Shaping a minibinder against a Deinococcus helix-turn-helix domain protein

We start with a helical minibinder of 72 residues, seated against a helix-turn-helix domain protein from Deinococcus.

The target: MKKITAVSAGEGYTLHLTFEDGVRVHADISRLMERPGVFAPLQDRAYFEGVRCGPRGRSVTWEDGQDLDPDVFYMEDTDPRKPTNIRTLSRTAPRANPLSEQLRELVAASGESQAEIARRAGMPQQSLSRLLDPDYTGHSWSSVERVAQALGREIKVEFQPLKTGTHS

The starting binder: SLREFVEELRREMEERGWLPRNKQMVYALRRAREASSREEILRQFQEDERLLSRELKELFREAVEIIERRMA

Backbone model:
Amino acid sequence: MKKITAVSAGEGYTLHLTFEDGVRVHADISRLMERPGVFAPLQDRAYFEGVRCGPRGRSVTWEDGQDLDPDVFYMEDTDPRKPTNIRTLSRTAPRANPLSEQLRELVAASGESQAEIARRAGMPQQSLSRLLDPDYTGHSWSSVERVAQALGREIKVEFQPLKTGTHS
Amino acid sequence: SLREFVEELRREMEERGWLPRNKQMVYALRRAREASSREEILRQFQEDERLLSRELKELFREAVEIIERRMA
Repeated sequence: MKKITAVSAGEGYTLHLTFEDGVRVHADISRLMERPGVFAPLQDRAYFEGVRCGPRGRSVTWEDGQDLDPDVFYMEDTDPRKPTNIRTLSRTAPRANPLSEQLRELVAASGESQAEIARRAGMPQQSLSRLLDPDYTGHSWSSVERVAQALGREIKVEFQPLKTGTHS
Repeated sequence: SLREFVEELRREMEERGWLPRNKQMVYALRRAREASSREEILRQFQEDERLLSRELKELFREAVEIIERRMA
């Protein structure tokens, strides 16, 4: 079960959701309001805009008790379990840790096995494998430095300005 | 006959204490009254079950079971 940390109304009958793992989804739910039923009251724009996170982020909810399971928004449109009246307009994953990405590129370019690199770096292979995991965020400087030295590299750090989306 | 089917659903839901207190079930029954078949009513409730949160999802799962039993 996926939980949300934020939800808001976008243009039309679009919802903007942020999940606790950092995934962001924009979804169109206009089809839910086209017929009488549980969700028809959401046609009122002012009422629709009152969407909020339910308790502990376990629901997308409105004042009169309409609610939606966050899992149906987290599912990709190719998932056959996803209801067809929830259409994803965009889905942005959390950015993969660029450190893991660069380390994977170095390991691949070396042509060496992970077992040999880990041995030279003085760590178990599973520790190296963890550093290469795009979802891992626990890198220590010393661990990364040992891997870099095992690959014959020095670390150079550069910071770039943040890219802004739209601002006006 | 289809009207009788929906009325039987309503009565059972009322006996379980779901109506009129549960607004989602009230809305679902209103939609069911406009359906053209019992199979469409089942599909409508199954769809709502998939969309609703865990608390209401379990309630709608029970509603689907009632509908399936009465269609048999």

The binder's second helix lies along the target loop from Arg35 to Phe39. The end of its third helix meets a hydrophobic patch, and the following loop runs beside the target strand around Asp67. All structures and binding outcomes here are computed, with no experiment behind them. Each step changes the best design so far, the parent.

Step 1. We try E34D/R54E/L56I. Binder Glu34 has no lasting contact, Arg54 touches target Met1 near Arg58, and Leu56 rests against target Asp67. The predicted direction for binding is upward. Asp34 stays free, Ile56 keeps the contact, and Glu54 only grazes its neighbors. Removing a positive charge near target Arg58 plausibly helps, though the changes come together. This becomes the parent.

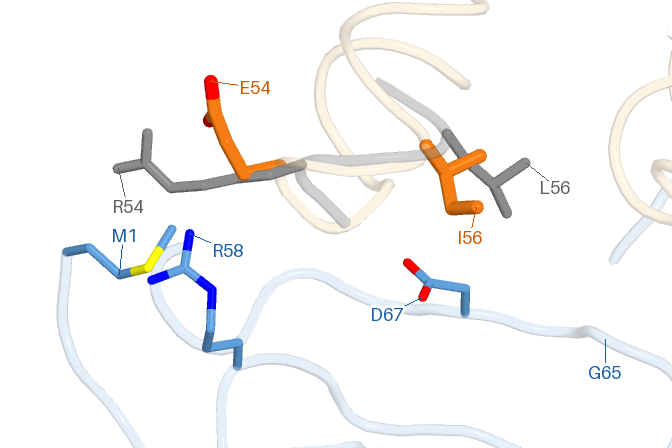
R54E and L56I near target Met1, Arg58 and Asp67, with old side chains gray, new ones orange and target residues blue. In every panel, a dashed line is a polar contact in that particular model; some don't hold up in repeat predictions, and the text doesn't count them.

Step 2. Next is R31K/E47Q. Binder Arg31 hydrogen-bonds to the backbone of target Pro36, while Glu47 pairs with target Arg35 and bonds to Asn85. These changes strongly disfavor predicted binding. No reliable pose emerges; losing the arginine's bonding geometry, the salt bridge or both could be responsible.

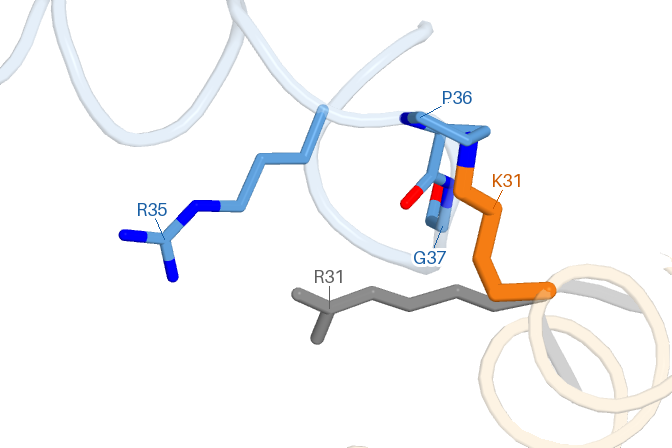
R31K, overlaid on the parent's pose, beside target Arg35, Pro36 and Gly37.

Step 3. In Q24E/R31M/S53Q, binder Arg31 changes again, along with Gln24, which bonds to the backbone of target Gly65, and Ser53, which bonds to target Asp67. The prediction is a far less potent binder. It cannot be placed with confidence. Glutamate may be unwelcome near the acidic strand, or glutamine too long for serine's place.

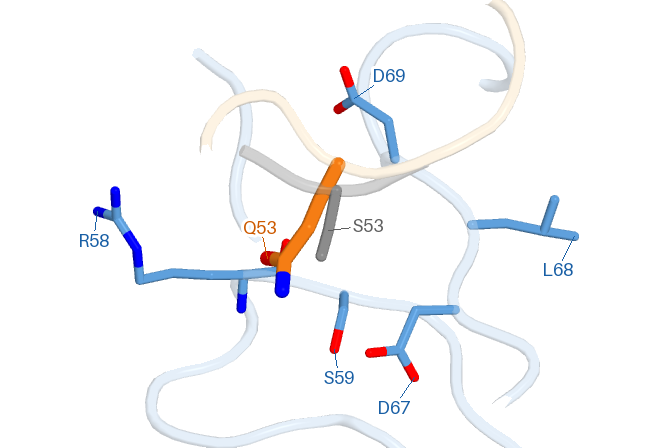
S53Q near target Ser59, Asp67 and Asp69.

Step 4. Now we try L51D/K57H. Binder Leu51 nestles among target Leu32, Phe39, Leu68, Pro83 and Ile86, and Lys57 pairs with target Asp69. The complex is predicted to hold far less tightly than the parent's. Its pose is uncertain. Burying a carboxylate among hydrophobic side chains is the likeliest cost, although the salt bridge may matter too.

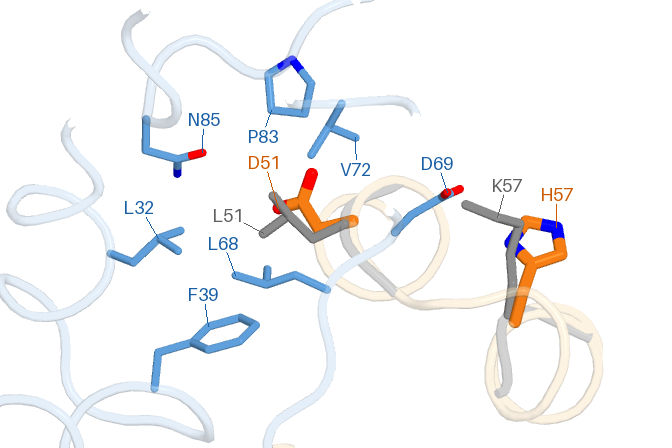
L51D and K57H, overlaid on the parent's pose, near target Phe39, Leu68 and Asp69.

Step 5. Q24L/Y27I/L52S replaces binder Gln24, beside target Val38 and Gly65; Tyr27, which covers target Gly37, Val38 and Pro41 and bonds to Asp64; and Leu52, against target Asp67. Predicted binding heads sharply downward. No dependable pose remains, perhaps because too much packing and hydrogen bonding goes at once.

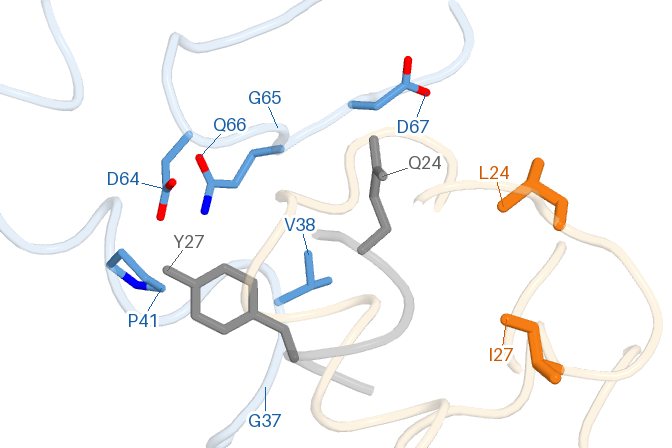
Y27I and Q24L, overlaid on the parent's pose, near target Val38, Pro41 and Gly65.

Step 6. With E47Q/D48T/L52V, we alter binder Glu47, the partner of target Arg35 and Asn85; Asp48, which brushes target Val38 and Phe39; and Leu52, on target Asp67. The set disfavors binding in the model. Gln47 loses its partners, while Thr48 and Val52 make only glancing contact. The missing salt bridge and thinner packing are both plausible causes.

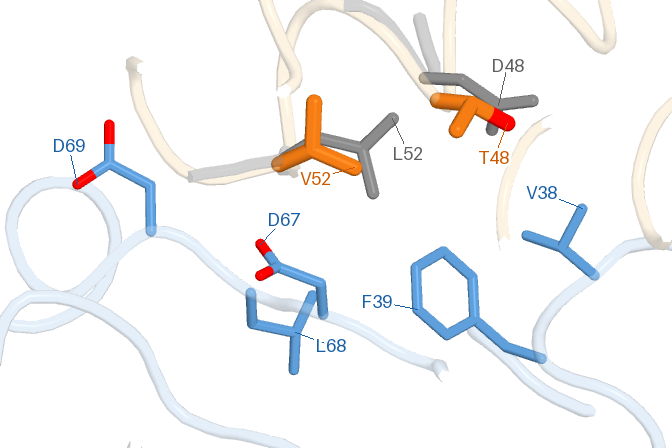
L52V and D48T near target Val38, Phe39 and Asp67.

Step 7. D48S/E54H changes two peripheral binder residues, Asp48 near target Val38 and Phe39, and Glu54 near target Met1 and Arg58. We get a binder predicted to be less potent. Neither replacement keeps a stable contact. Such faint contacts explain little, though the lost negative charge may count.

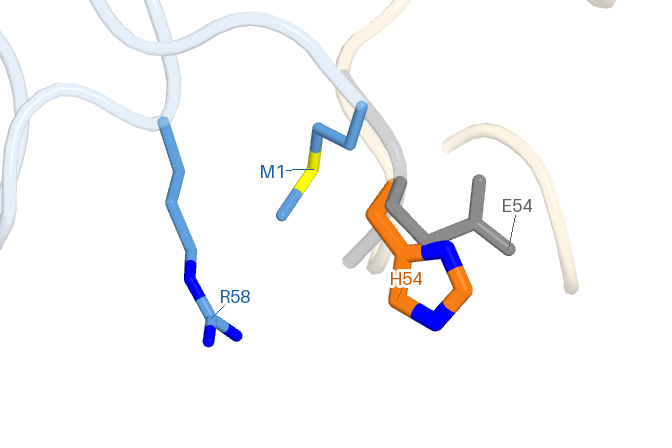
E54H near target Met1 and Arg58.

Step 8. E47D/E54D shortens binder Glu47, which reaches target Arg35 and Asn85, and Glu54, which skims target Arg58. The modelled complex binds less tightly. Asp54 gains a salt bridge with target Arg58, but Asp47 hardly reaches Arg35 and loses Asn85. Reach at position 47 seems to matter more than the new pairing.

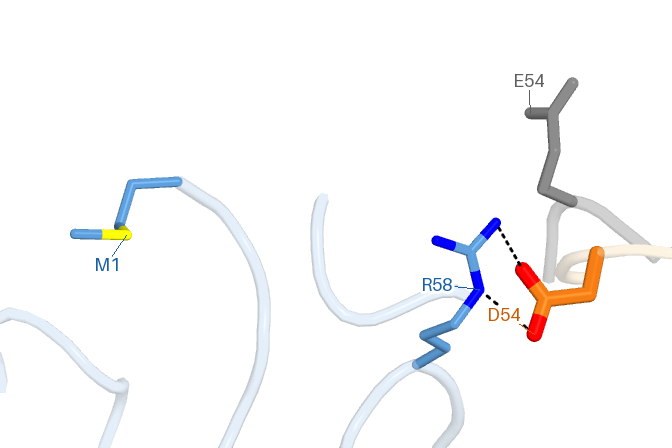
E54D near target Met1 and Arg58.

Step 9. We turn to K23R/L52M. Binder Lys23 pairs with target Asp64, and Leu52 leans on target Asp67. Predicted binding moves upward. Arg23 keeps the salt bridge, Met52 lies against target Val38 and Phe39, and binder Tyr27 settles against Asp64. Flexible methionine may suit that hydrophobic surface, though arginine could share the credit. We carry both forward.

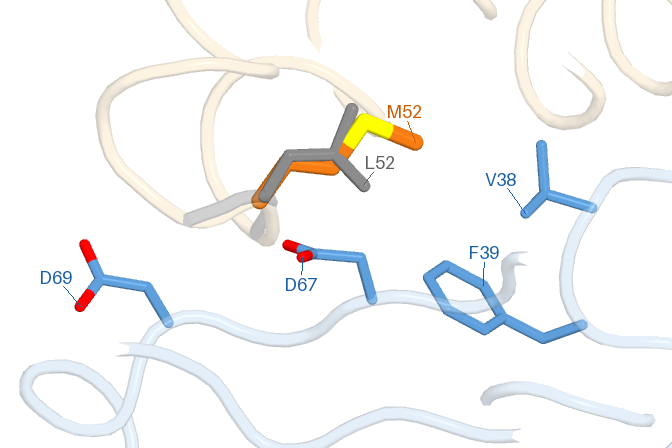
L52M near target Val38, Phe39 and Asp67.

Step 10. In R23K/D48W, binder Arg23 is paired with target Asp64, and Asp48 lightly touches target Val38 and Phe39. The changes strongly disfavor computed binding. Lys23 loses the salt bridge. Trp48 covers target Val38, Phe39 and Gln66 and bonds to the Asp67 backbone, while binder Arg31 shifts its bond from target Pro36 to Gly37. The large ring may disturb the surrounding fit.

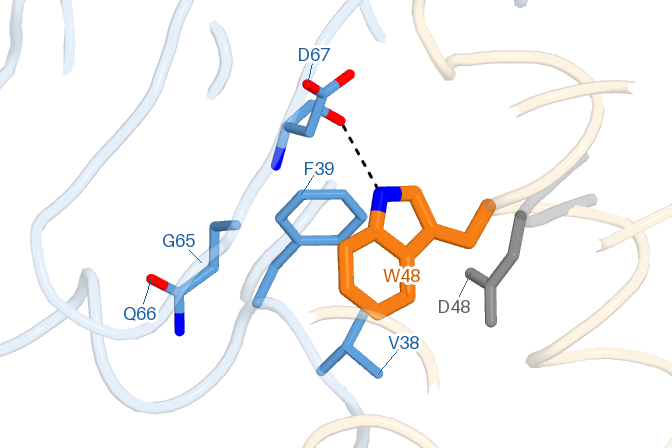
D48W near target Val38, Phe39, Gln66 and Asp67.

Step 11. R23K/Q24L again replaces binder Arg23, the partner of target Asp64, together with Gln24, bonded to target Gly65. The variant is predicted to be about equally potent. Lys23 keeps the salt bridge this time, and Leu24 rests against target Gly65 and Gln66. Packing apparently can stand in for glutamine's hydrogen bond. The parent stays.

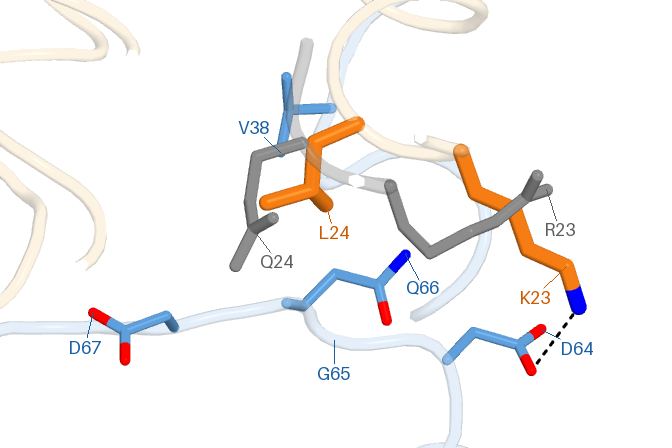
Q24L and R23K near target Asp64, Gly65 and Gln66.

Step 12. D48W/R70L changes binder Asp48, at the edge of target Val38 and Phe39, and Arg70, which has no regular contact. The complex is predicted to bind far less tightly. Leu70 stays off the target, Trp48 again reaches the strand at Asp67, and binder Arg31 shifts as before. The echo of step 10 suggests that tryptophan fits poorly in this parent.

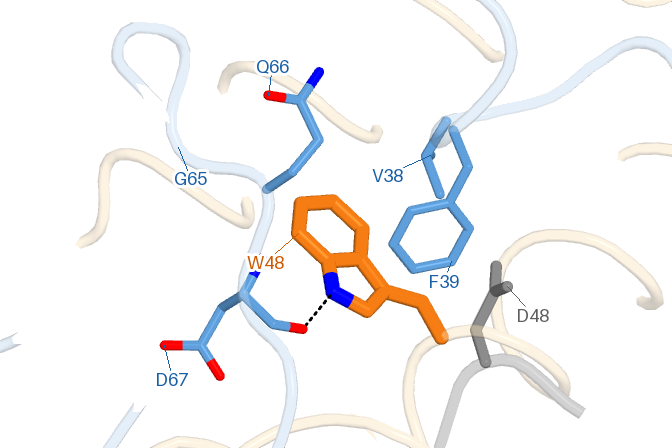
D48W near target Val38, Phe39, Gly65 and Asp67.

Step 13. Next comes Q24R/Y27R/S53L. Binder Gln24, Tyr27 and Ser53 hydrogen-bond to target Gly65, Asp64 and Asp67, respectively. The predicted direction is steeply downward. No convincing pose is found. Arginine may be a poor cover for target Val38 and Pro41, and leucine lacks serine's hydroxyl.

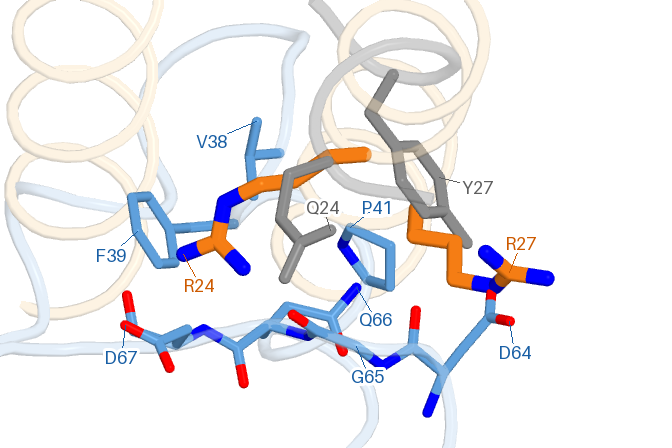
Y27R and Q24R, overlaid on the parent's pose, near target Val38, Pro41 and Asp64.

Step 14. We try R31F/D48W. Binder Arg31 bonds to target Pro36 but sits near the like-charged Arg35, and Asp48 skims target Val38 and Phe39. The pair favors predicted binding. Phe31 lies against target Arg35 and Gly37, and Trp48 covers Gly37, Val38 and Phe39 without reaching the strand. Binder Glu40 now pairs with target Arg35, and binder Phe60 meets Val38. Replacing Arg31 may relieve repulsion and let tryptophan sit differently, but we never see R31F alone. This is the new parent.

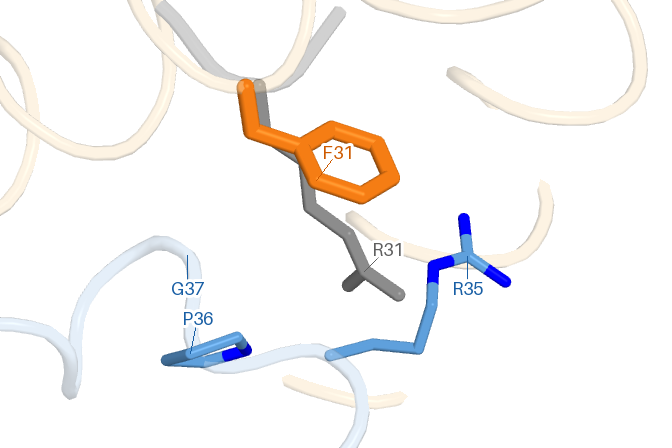
R31F beside target Arg35, Pro36 and Gly37.

Step 15. F31L/M52F/S53N changes binder Phe31, on target Arg35 and Gly37; Met52, on target Val38; and Ser53, bonded to target Asp67. The model suggests a far less potent binder. Its placement is unreliable. Larger side chains may crowd the binder's loop, or the ring at 31 may be missed.

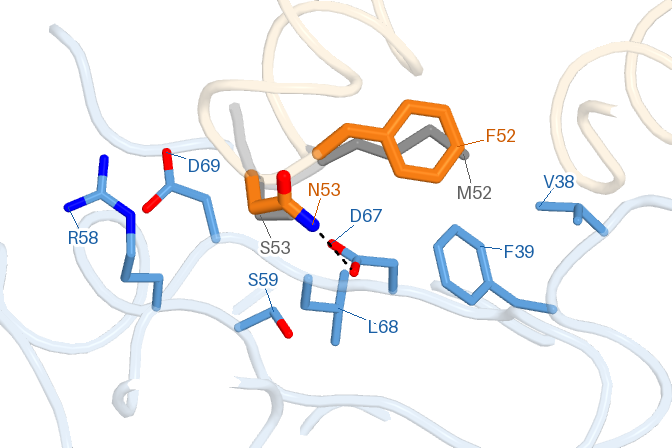
S53N and M52F near target Val38, Ser59 and Asp67.

Step 16. In Q24L/Y27M/I56K, binder Gln24 bonds to target Gly65, Tyr27 covers target Val38 and Pro41 and bonds to Asp64, and Ile56 touches target Asp67. The complex is predicted to bind about as tightly as the parent's. Leu24 meets target Gly65 and Gln66, Met27 preserves tyrosine's packing, and Lys56 pairs with Asp67 and bonds to Gly65. These gains may offset the lost bonds, including binder Glu40's salt bridge. We keep the parent.

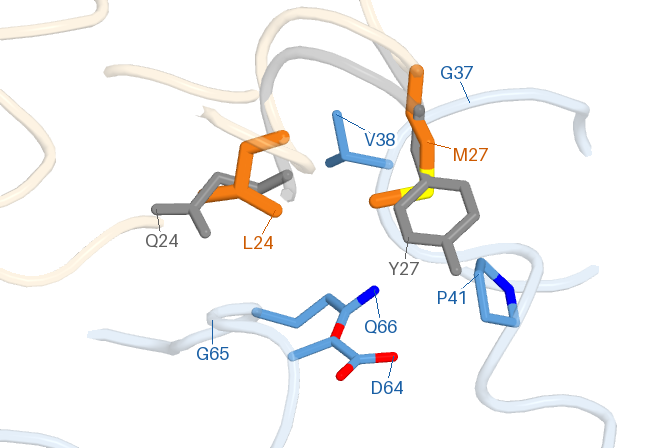
Y27M and Q24L near target Val38, Pro41 and Gly65.

Step 17. Q24L/M52S replaces binder Gln24 and Met52, both touching target Val38. Predicted binding shows no clear direction, so the parent stays. Leu24 again meets target Gly65 and Gln66, and Ser52 bonds to the Asp67 backbone, perhaps compensating for lost packing. Both substitutions appeared in step 5, which casts suspicion on Y27I there, although the parent differed.

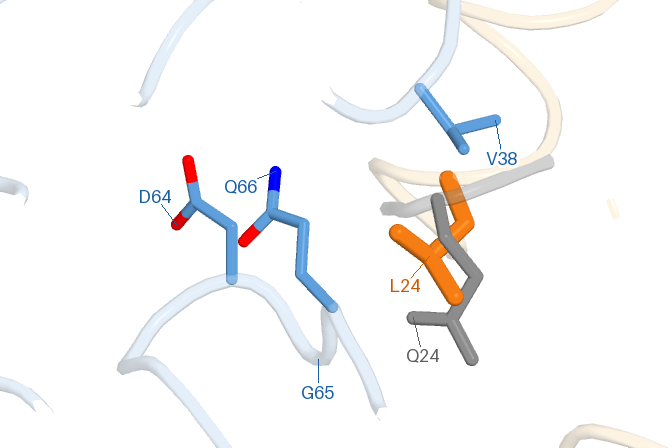
Q24L near target Val38, Gly65 and Gln66.

Step 18. M52L/F60L changes binder Met52 and Phe60, both against target Val38. The pair strongly disfavors predicted binding. No trustworthy pose results. Earlier parents accommodated Leu52, so the loss of the Phe60 ring is suspect, though leucine may also fit differently now that Trp48 is present.

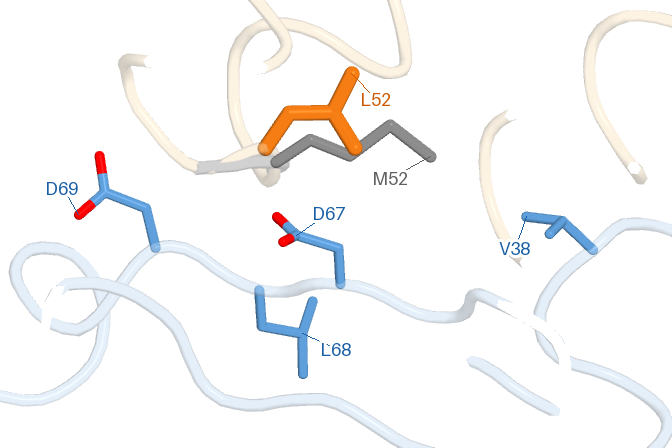
M52L near target Val38 and Asp67.

The best design comes from step 14 and carries K23R/R31F/E34D/D48W/L52M/R54E/L56I. Its modelled interface is confident, and it is predicted to bind far better than the start.

Its sequence: SLREFVEELRREMEERGWLPRNRQMVYALRFARDASSREEILRQFQEWERLMSEEIKELFREAVEIIERRMA

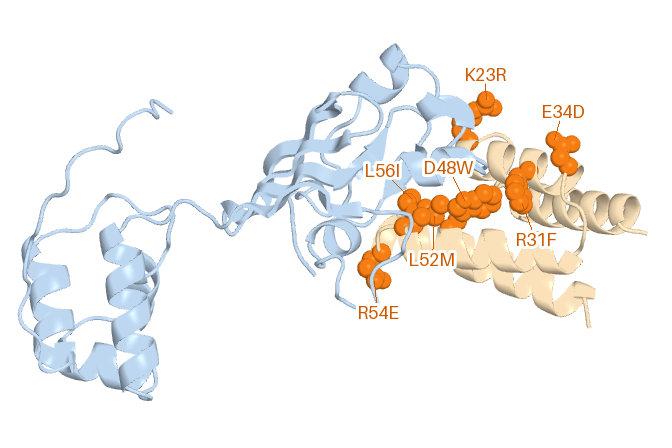
The final complex, with the target pale blue, the binder pale orange and side chains that differ from the start as orange spheres.

So what does this target want? The predictions favor hydrophobic cover over its loop from Gly37 to Pro41, supplied by binder Tyr27, Trp48, Met52 and Phe60, with Phe31 against target Arg35. Tryptophan at 48 is favored only alongside Phe31. Binder Leu51 fills the patch at target Leu68, Pro83 and Ile86, and small, polar Ser53 bonds to target Asp67.

Around that core, the predictions favor a positive residue at binder position 23 for target Asp64, glutamate at 47 to reach target Asn85, and acidic residues at 40 and 54, toward target Arg35 and Arg58. There is some latitude: in the combinations tried, the binder accepts leucine at 24, methionine at 27, serine at 52 and lysine at 56.

The things to avoid, all inferred from combined changes, are a charge at binder position 51, a larger residue at 53, a shortened or neutralized Glu47, isoleucine or arginine at 27, leucine at 60, and Trp48 while Arg31 remains.